# Reading a minibinder interface on an HD/PDEase domain

A phenylalanine sits amid the helices of this binding site, with nonpolar side chains around it and charged ones toward the edges. It belongs to our target, an HD/PDEase domain-containing protein from Chaetothyriales. The binder has 69 residues.

Target sequence: MSASLPLTIVHHSLRVYLLANWLAEREKSEWAGSDLLFVACVCHDIGASQAHNGPQRFEVEGADAAANLLRRHSRSEAEAHEVWTAIALHTSPGIAERITPLARLVRLGVLIDFRPAIKAQLEAGTYAETIEAKLPRLEIEKVLGDAVVQQAVQNPAKAPAASWPNNLYRSHLENPDWTGVNRAF

Starting binder: MKSIRQDVIEEFAELFSDDFPGILTNILKFFKGRSEITEEVLKNFLKQNGFSSETEGLIIILIIIVKPF

Predicted structure:
């Protein structure tokens, strides 16, 4: 049985693109307006979907899917690898921010959407509120966290040690009856 | 021939209907050649054609992001 991404994750991924591109334009980044930034942001959580629920952690499954899409559109291996890196590492703090400018933009777009302190530090609040009015949050933290945990419950290898999926999975194992946003989110 | 952005959007837009890629294509064709396509014009078009407010907002954002140039 295959399923598309839930609407909640689609909204989040589009918000991430709008936020990352806003930052790229503000910084006069070479990535502003680029197709690679668009693909990286929009596809970054596709690995949490049932359709892309493969054997690897969801960040890698999403990265593989995005790289394959770029290859189908005749993009170079260097371009595909650039997007792969940004998606595969988007939940890896300290690495994503420093490994490439594209990965940094994707990471910061995600952080603005989830972390009020980062949103405030980057002065993104006004723009983020405008975006959320058109692309509602629909409980994204709970929906995404639960989707990642559900994959790990079915296959613990998708939550390898020292990973964000492992943090969520262990939080679930410690309190299976928890009904709110995963405490390791 | 679809752009990479349209292909990405269509791959992930199946949440709205099996017809969503065709709907996006028809909307872009309907507005082709118009000097300005504003959010208000898109909203009125979608409302008059029976789209829900949830679908309406998402379609408007997708059209703006894809930028039919």
């Amino acid at each position: 049985m295959s399923a598309s991404l839930p609407l909640t994750i689609v909204h989040h991924s589009l918000r991430v693109y709008l936020l990352a591109n806003w930052l790229a334009e503000r910084e006069k980044s070479e990535w502003a307006g680029s197709d690679l930034l668009f693909v990286a942001c929009v596809c970054h959580d596709i690995g949490a979907s049932q359709a892309h629920n493969g054997p690897q952690r969801f960040e890698v499954e999403g990265a593989d899917a995005a790289a394959n899409l770029l290859r189908r559109h005749s993009r170079s291996e260097a371009e595909a690898h650039e997007v792969w890196t940004a998606i595969a590492l988007h939940t890896s703090p300290g690495i994503a921010e420093r490994i490439t400018p594209l990965a940094r933009l994707v990471r910061l777009g995600v952080l603005i959407d989830f972390r009020p302190a980062i949103k405030a530090q980057l002065e993104a609040g006004t723009y983020a509120e405008t975006i959320e009015a058109k692309l509602p949050r629909l409980e994204i933290e709970k929906v995404l966290g639960d989707a990642v945990v559900q994959q790990a419950v079915q296959n613990p290898a998708k939550a390898p040690a020292a990973s964000w999926p492992n943090n969520l999975y262990r939080s679930h194992l410690e309190n299976p009856d928890w009904t709110g946003v995963n405490r390791a989110f | 021939m679809k752009s990479i952005r349209q292909d990405v959007i269509e791959e992930f837009a199946e949440l709205f209907s099996d017809d969503f890629p065709g709907i996006l294509t028809n909307i872009l064709k309907f507005f082709k050649g118009r000097s300005e396509i504003t959010e208000e014009v898109l909203k009125n078009f979608l409302k008059q054609n029976g789209f829900s407010s949830e679908t309406e907002g998402l379609i408007i954002i997708l059209i703006i992001i894809v930028k039919p140039f």

Every structure and binding effect here is computed, and none is measured. Each step mutates the incumbent, the best binder so far, and is compared with it.

## Helix 1 and the patch around target Phe38

Does binding survive R5Q intact?

Prediction: no, it weakens. Binder Arg5 forms a salt bridge with target Asp35, hydrogen-bonds to Tyr17 and the backbone of Gly33 and Ser34, and lies against Phe38. Shorter, neutral glutamine probably cannot do all this, though the variant's placement is uncertain. We keep the starting design.

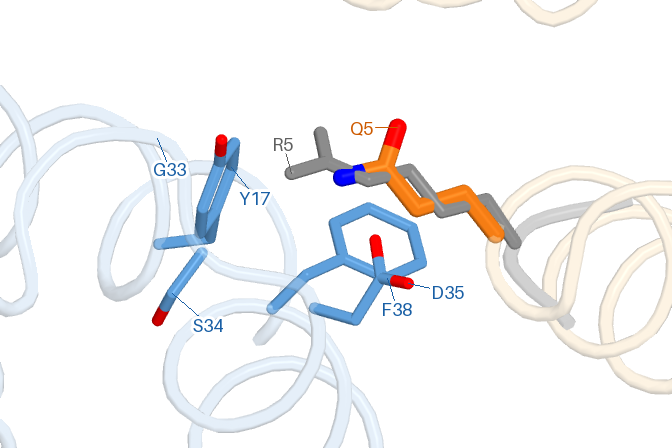
R5Q near target Tyr17, Asp35 and Phe38, with the old side chain gray, the new one orange and target residues blue. Throughout, dashed lines are the polar contacts of just the one model drawn; the discussion ignores those that don't recur across predictions.

With S3A, R5K and L15F, does the binder attach better?

Prediction: no, far less well, so all three are dropped. Binder Ser3 only grazes target His73, while Leu15 rests on target Leu5. Lysine keeps arginine's charge but offers fewer hydrogen bonds. That may matter, but no reliable pose emerges and no single mutation can be blamed.

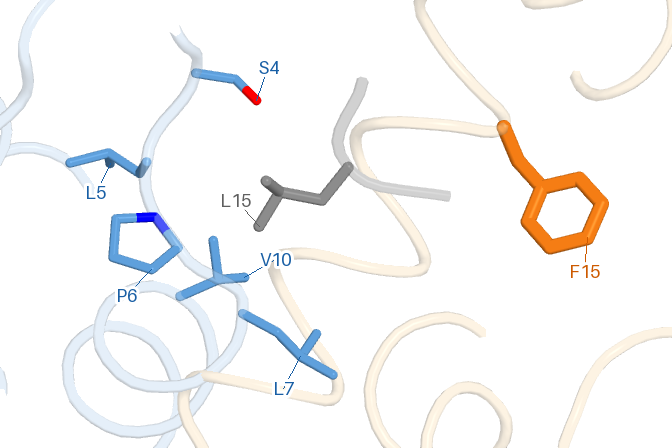
L15F near target Leu5 and Val10, with the variant laid onto the earlier pose.

Does the E14K variant bind more tightly?

Prediction: no, binding is essentially unchanged. Neither side chain at binder position 14 makes steady target contact, which likely explains why reversing the charge matters so little. The incumbent stays.

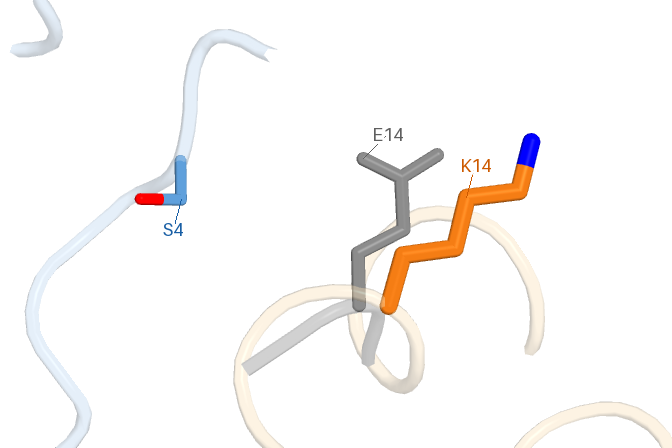
E14K beside target Ser4.

Would a variant with S3K, I4E and D7E lose grip?

Prediction: yes, its grip would loosen sharply, and we discard it. Binder Ile4 lies against target Asp35 and His73, and binder Asp7 hydrogen-bonds to that histidine. Glutamate at 4 could repel target Asp35, but with three mutations and no trustworthy pose, this is a guess.

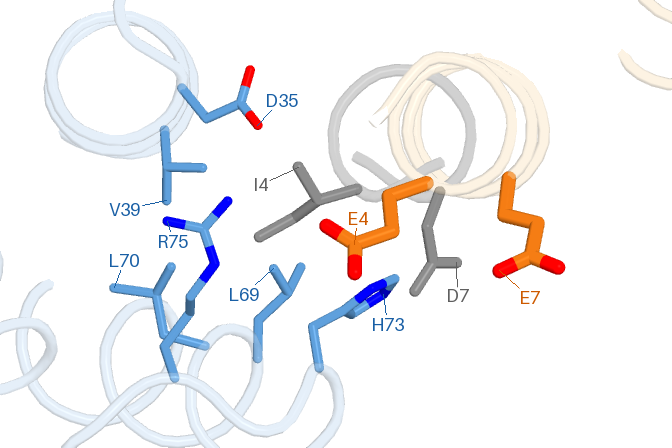
I4E and D7E near target Asp35 and His73, overlaid on the earlier pose.

Can I order F12Y without worrying about losing binding?

Prediction: yes, binding should hold steady. Binder Phe12 nestles against target Leu5, Val42 and Ile46. Tyrosine keeps these, touches Val10, and hydrogen-bonds to Ser13 and the Val42 backbone. Those bonds may only repay the cost of taking a hydroxyl out of water. Phenylalanine stays.

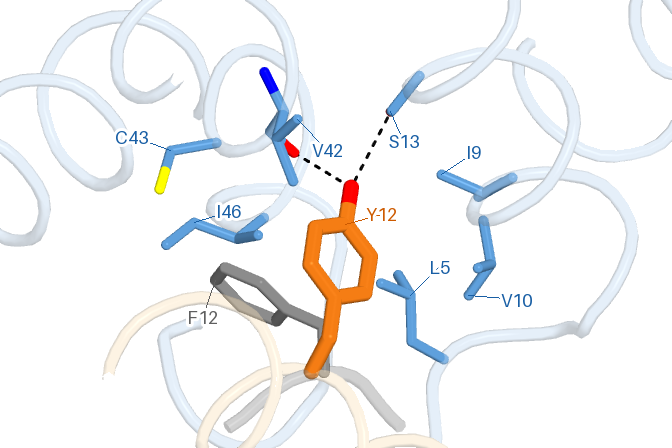
F12Y among target Leu5, Ser13, Val42 and Ile46.

How does R5L look for binding?

Prediction: very poor; binding deteriorates badly, and arginine stays. Leucine might cover target Phe38, but it offers no charge for Asp35 and no side-chain hydrogen bonds. The pose is unresolved, yet together with R5Q this suggests the spot needs arginine's reach and polar tip.

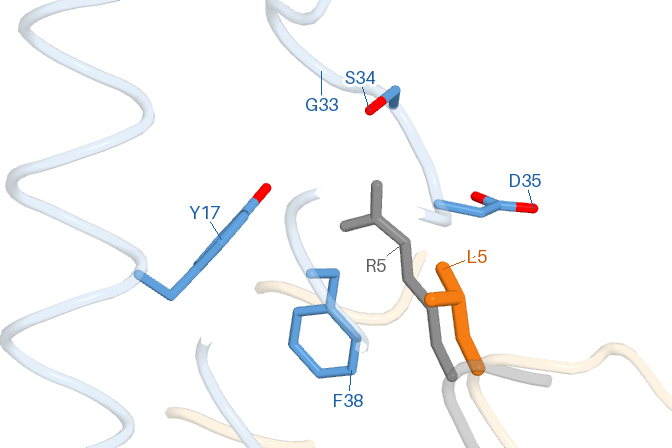
R5L beside target Tyr17, Asp35 and Phe38.

## Along helix 1 and across to helices 3 and 4

Does binding come through I9Y, E11I and F16K intact?

Prediction: no, it weakens, and the set is dropped. Binder Ile9 touches target Phe38, Glu11 pairs with target Arg72, and Phe16 has no steady partner in this model. Isoleucine cannot keep the salt bridge and tyrosine may crowd the packing, but no dependable pose confirms either idea.

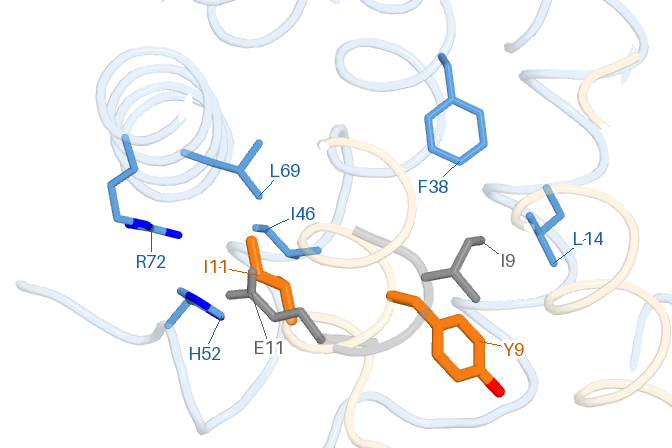
E11I and I9Y near target Arg72 and Phe38.

After I4L, E14K and E39D, does the binder attach better?

Prediction: no, about as before, so the incumbent stands. Binder Leu4 keeps target Asp35 and His73 and adds Val39 and Leu70, while binder Phe12 picks up target Ser13. On helix 3, the shorter Asp39 loses glutamate's salt bridge to target Lys134. Gains and losses may cancel.

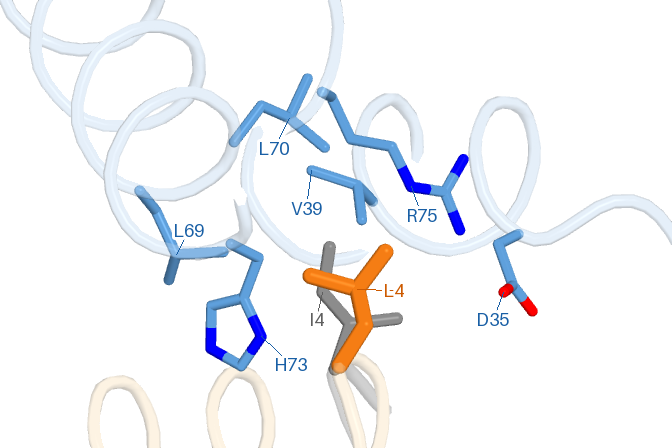
I4L among target Asp35, Val39, Leu70 and His73.

Do V8E, L15H and I65V make for tighter binding?

Prediction: no, binding is far weaker, and none is kept. Binder Val8 sits against target Phe38, Val42 and Leu69, an oily setting for a carboxylate. Histidine makes the contact with target Leu5 more polar, and valine shortens position 65's reach toward target Tyr17 and Phe38. Any could contribute, and the pose is uncertain.

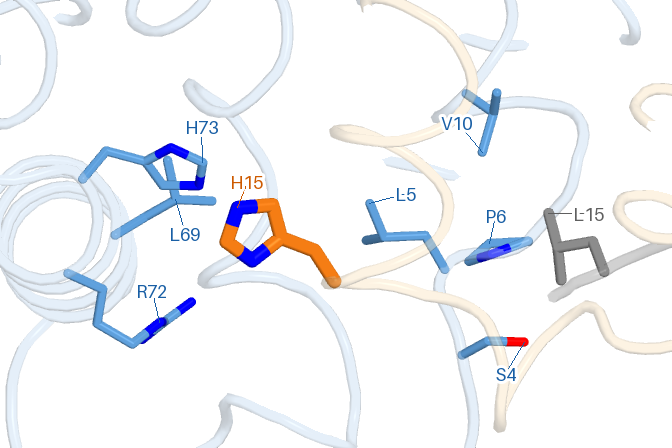
L15H near target Leu5 and Pro6, superimposed on the earlier pose.

Would D7N, I9R and I61N cost the binder its grip?

Prediction: yes, it would loosen greatly, so we move on without them. Binder Asp7 bonds to target His73, Ile9 meets Phe38, and Ile61 meets Lys134 and Leu135. Making both isoleucines polar plausibly spoils the nonpolar face, although the variant cannot be placed reliably.

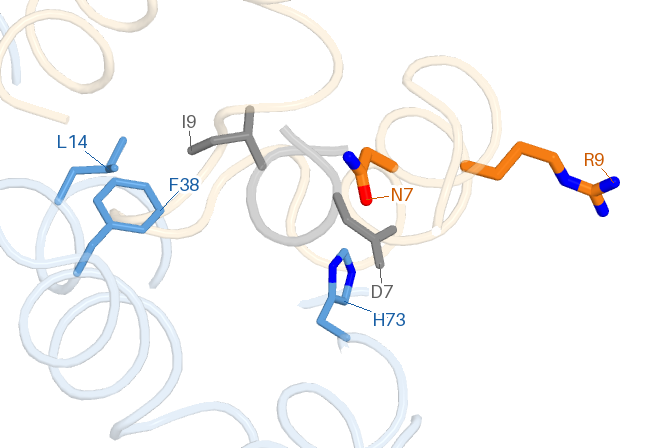
D7N and I9R near target His73 and Phe38, laid onto the earlier pose.

## The rim by the target's N-terminus

Can I order E14T, D18P and V66L without losing binding?

Prediction: yes, binding should improve, and this becomes the incumbent. None of these positions steadily touches the target, before or after. Elsewhere, binder Glu39 now leans on target Lys134 and Ile61 reaches target Leu18. The effect looks indirect, perhaps from proline stiffening a loop, but no mutation can claim it alone.

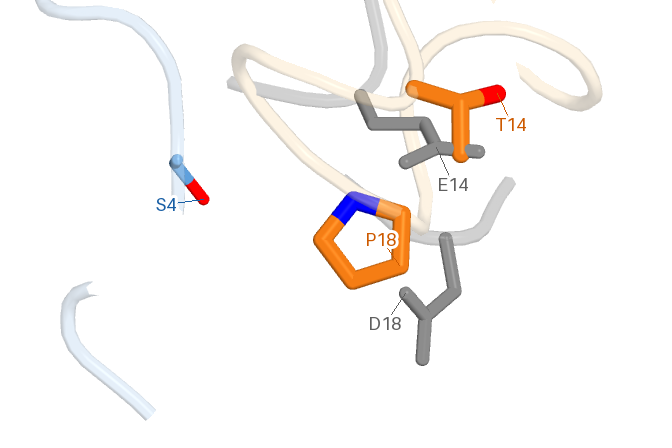
D18P and E14T near target Ser4.

How does L15Y look?

Prediction: unremarkable, with binding unchanged. Binder Leu15 now touches target Leu5, Ile46 and His52, and its backbone hydrogen-bonds to Ser4 and Leu5. Tyrosine trades all that for target Ala51, so the contacts do not explain the tie. Leucine stays.

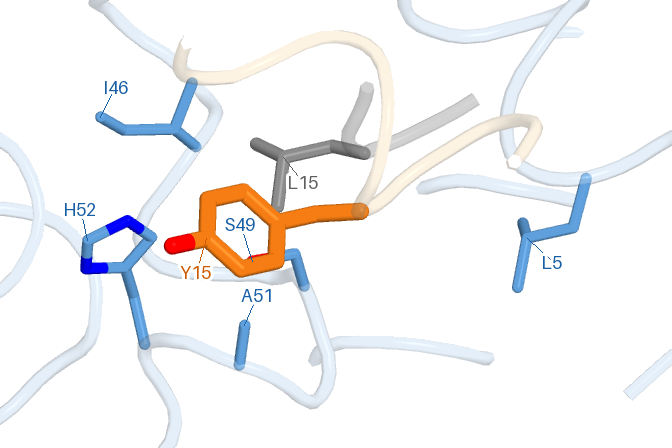
L15Y near target Leu5, Ile46, Ala51 and His52.

Does binding survive F16Y?

Prediction: yes, and it improves, so Tyr16 joins the incumbent. Both rings lie against target Leu7 and Val10. Binder Glu11 gains a hydrogen bond to target His73, while Ile65 loses target Leu18. The new hydroxyl has no evident partner, leaving the cause unclear.

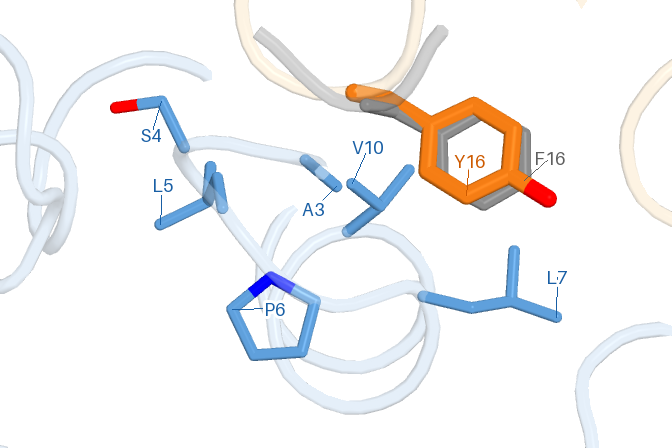
F16Y beside target Leu7 and Val10.

## The flanks at target His73 and Lys134

With D7L, E39D and G57W, does the binder attach better?

Prediction: no, much less well, and the incumbent holds. Binder Leu7 touches target His73 without aspartate's hydrogen bond, and Glu11 loses its bond there too. Binder Asp39 keeps the salt bridge to target Lys134 but not the packing. Gly57 merely brushes target Lys134 and Leu135, whereas tryptophan presses on His11. Lost hydrogen bonds and added bulk are both plausible causes.

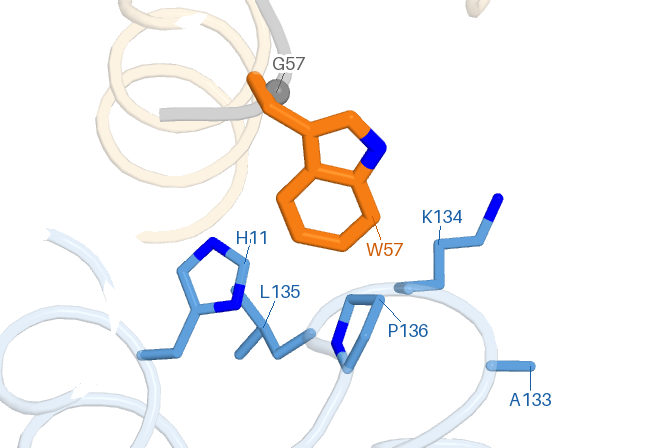
G57W near target His11, Lys134 and Leu135, with the old binder laid onto the new pose.

Does a variant with I4L, A13L and E36G bind more tightly?

Prediction: yes, far more tightly, and all three carry forward. Binder Leu4 keeps target Asp35 and His73 but lets go of Arg75. Binder Leu13 newly grazes target Val10, and position 36 stays out of contact. On helix 4, Ile60 gains target Lys134 and Ile65 regains Leu18. These modest shifts hardly explain so large a gain, and I4L appeared earlier in a neutral combination.

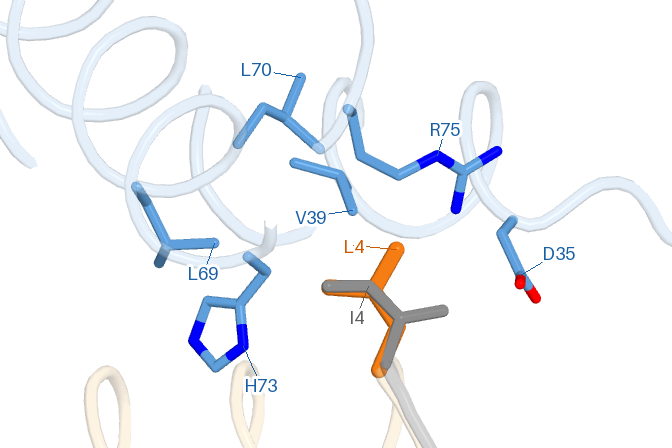
I4L near target Asp35, His73 and Arg75.

Would L4D, E11Y and L58F loosen the grip?

Prediction: yes, so they are set aside. Binder Asp4 pairs with target Arg75 but sits near the like-charged Asp35. Binder Tyr11 exchanges the Arg72 salt bridge and Leu69 contact for a hydrogen bond to target His52. Binder Phe58 keeps target Val10, trading Leu135 for Leu7 and Leu14. The charge changes are reasonable suspects.

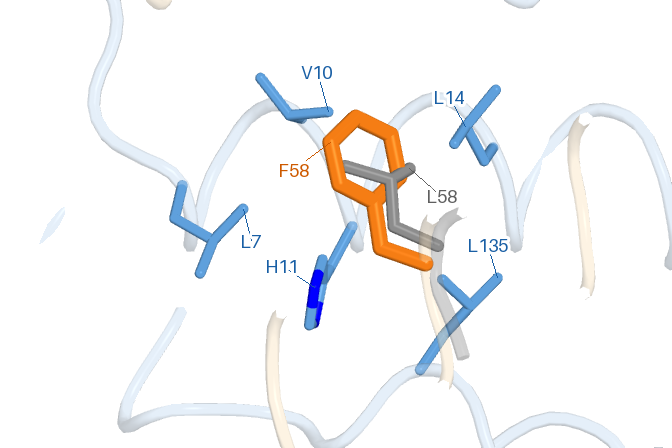
L58F among target Leu7, Val10, Leu14 and Leu135.

Can I safely order L4P, V8A and E39K?

Prediction: no, binding likely drops, and the incumbent stays. Binder Pro4 trades target His73 for Arg75, and the smaller Ala8 trades target Phe38 for Val39. Binder Lys39 cannot pair with target Lys134, which Ile60 also releases. Thinner packing and the lost salt bridge may both count.

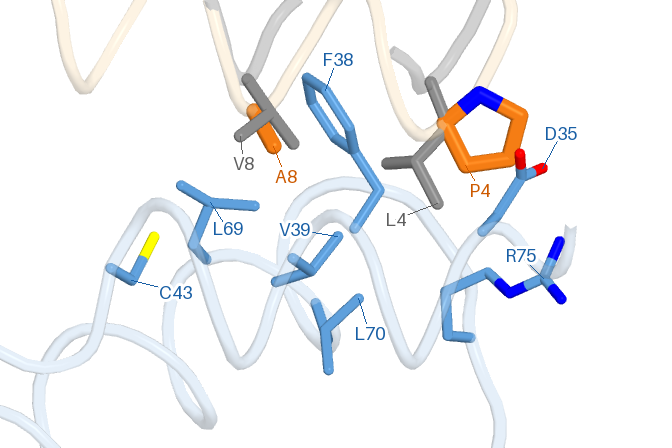
L4P and V8A near target Asp35, Phe38, Val39 and Arg75.

How do Y16V, E39W and L58H look?

Prediction: very poor; binding falls steeply, and we keep none. Binder Val16 holds target Val10 but loses Leu7, and Trp39 abandons the salt bridge to target Lys134. Polar His58 leaves target Val10 and Leu135 for Leu7 and His11. Binder Ile60 and Ile61 also shed contacts, suggesting that helix 4 sits less snugly.

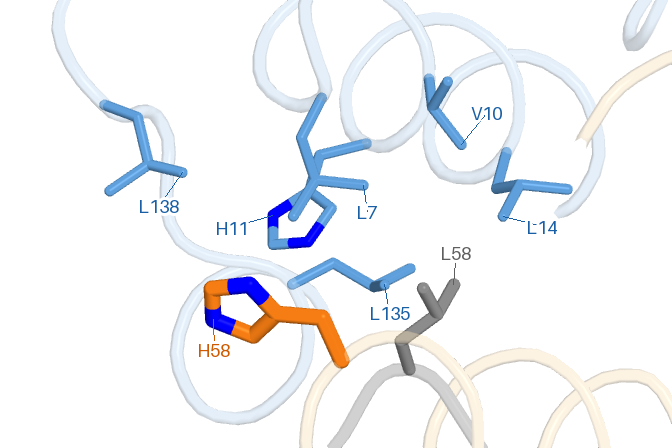
L58H near target Leu7, Val10, His11 and Leu135.

## The whole interface

The best design carries I4L, A13L, E14T, F16Y, D18P, E36G and V66L. It is predicted to bind far better than the start, with a confidently modelled interface.

Final binder: MKSLRQDVIEEFLTLYSPDFPGILTNILKFFKGRSGITEEVLKNFLKQNGFSSETEGLIIILIIILKPF

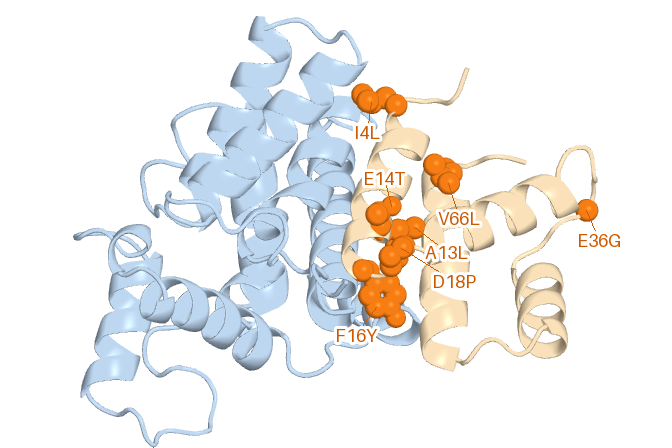
The final complex, with the target pale blue, the binder pale orange and mutated side chains as orange spheres.

What does this target want? The predictions most clearly favor arginine at binder position 5, tying together target Tyr17, Asp35 and the nearby backbone. They also favor an aromatic at 12, against target Leu5, Val42 and Ile46, and tyrosine over phenylalanine at 16, on target Leu7 and Val10.

Mostly on evidence from combined mutations, they favor nonpolar side chains at binder 4, 8, 9, 58, 61 and 65, with Leu15, Ile60 and Leu62 completing that face. At the edges, the favored designs keep binder Asp7, Glu11 and Glu39 opposite target His73, Arg72 and Lys134.

The predictions argue against replacing binder Arg5 and, more tentatively, against an acid at 4, polar residues in the nonpolar face or a bulky ring at 57.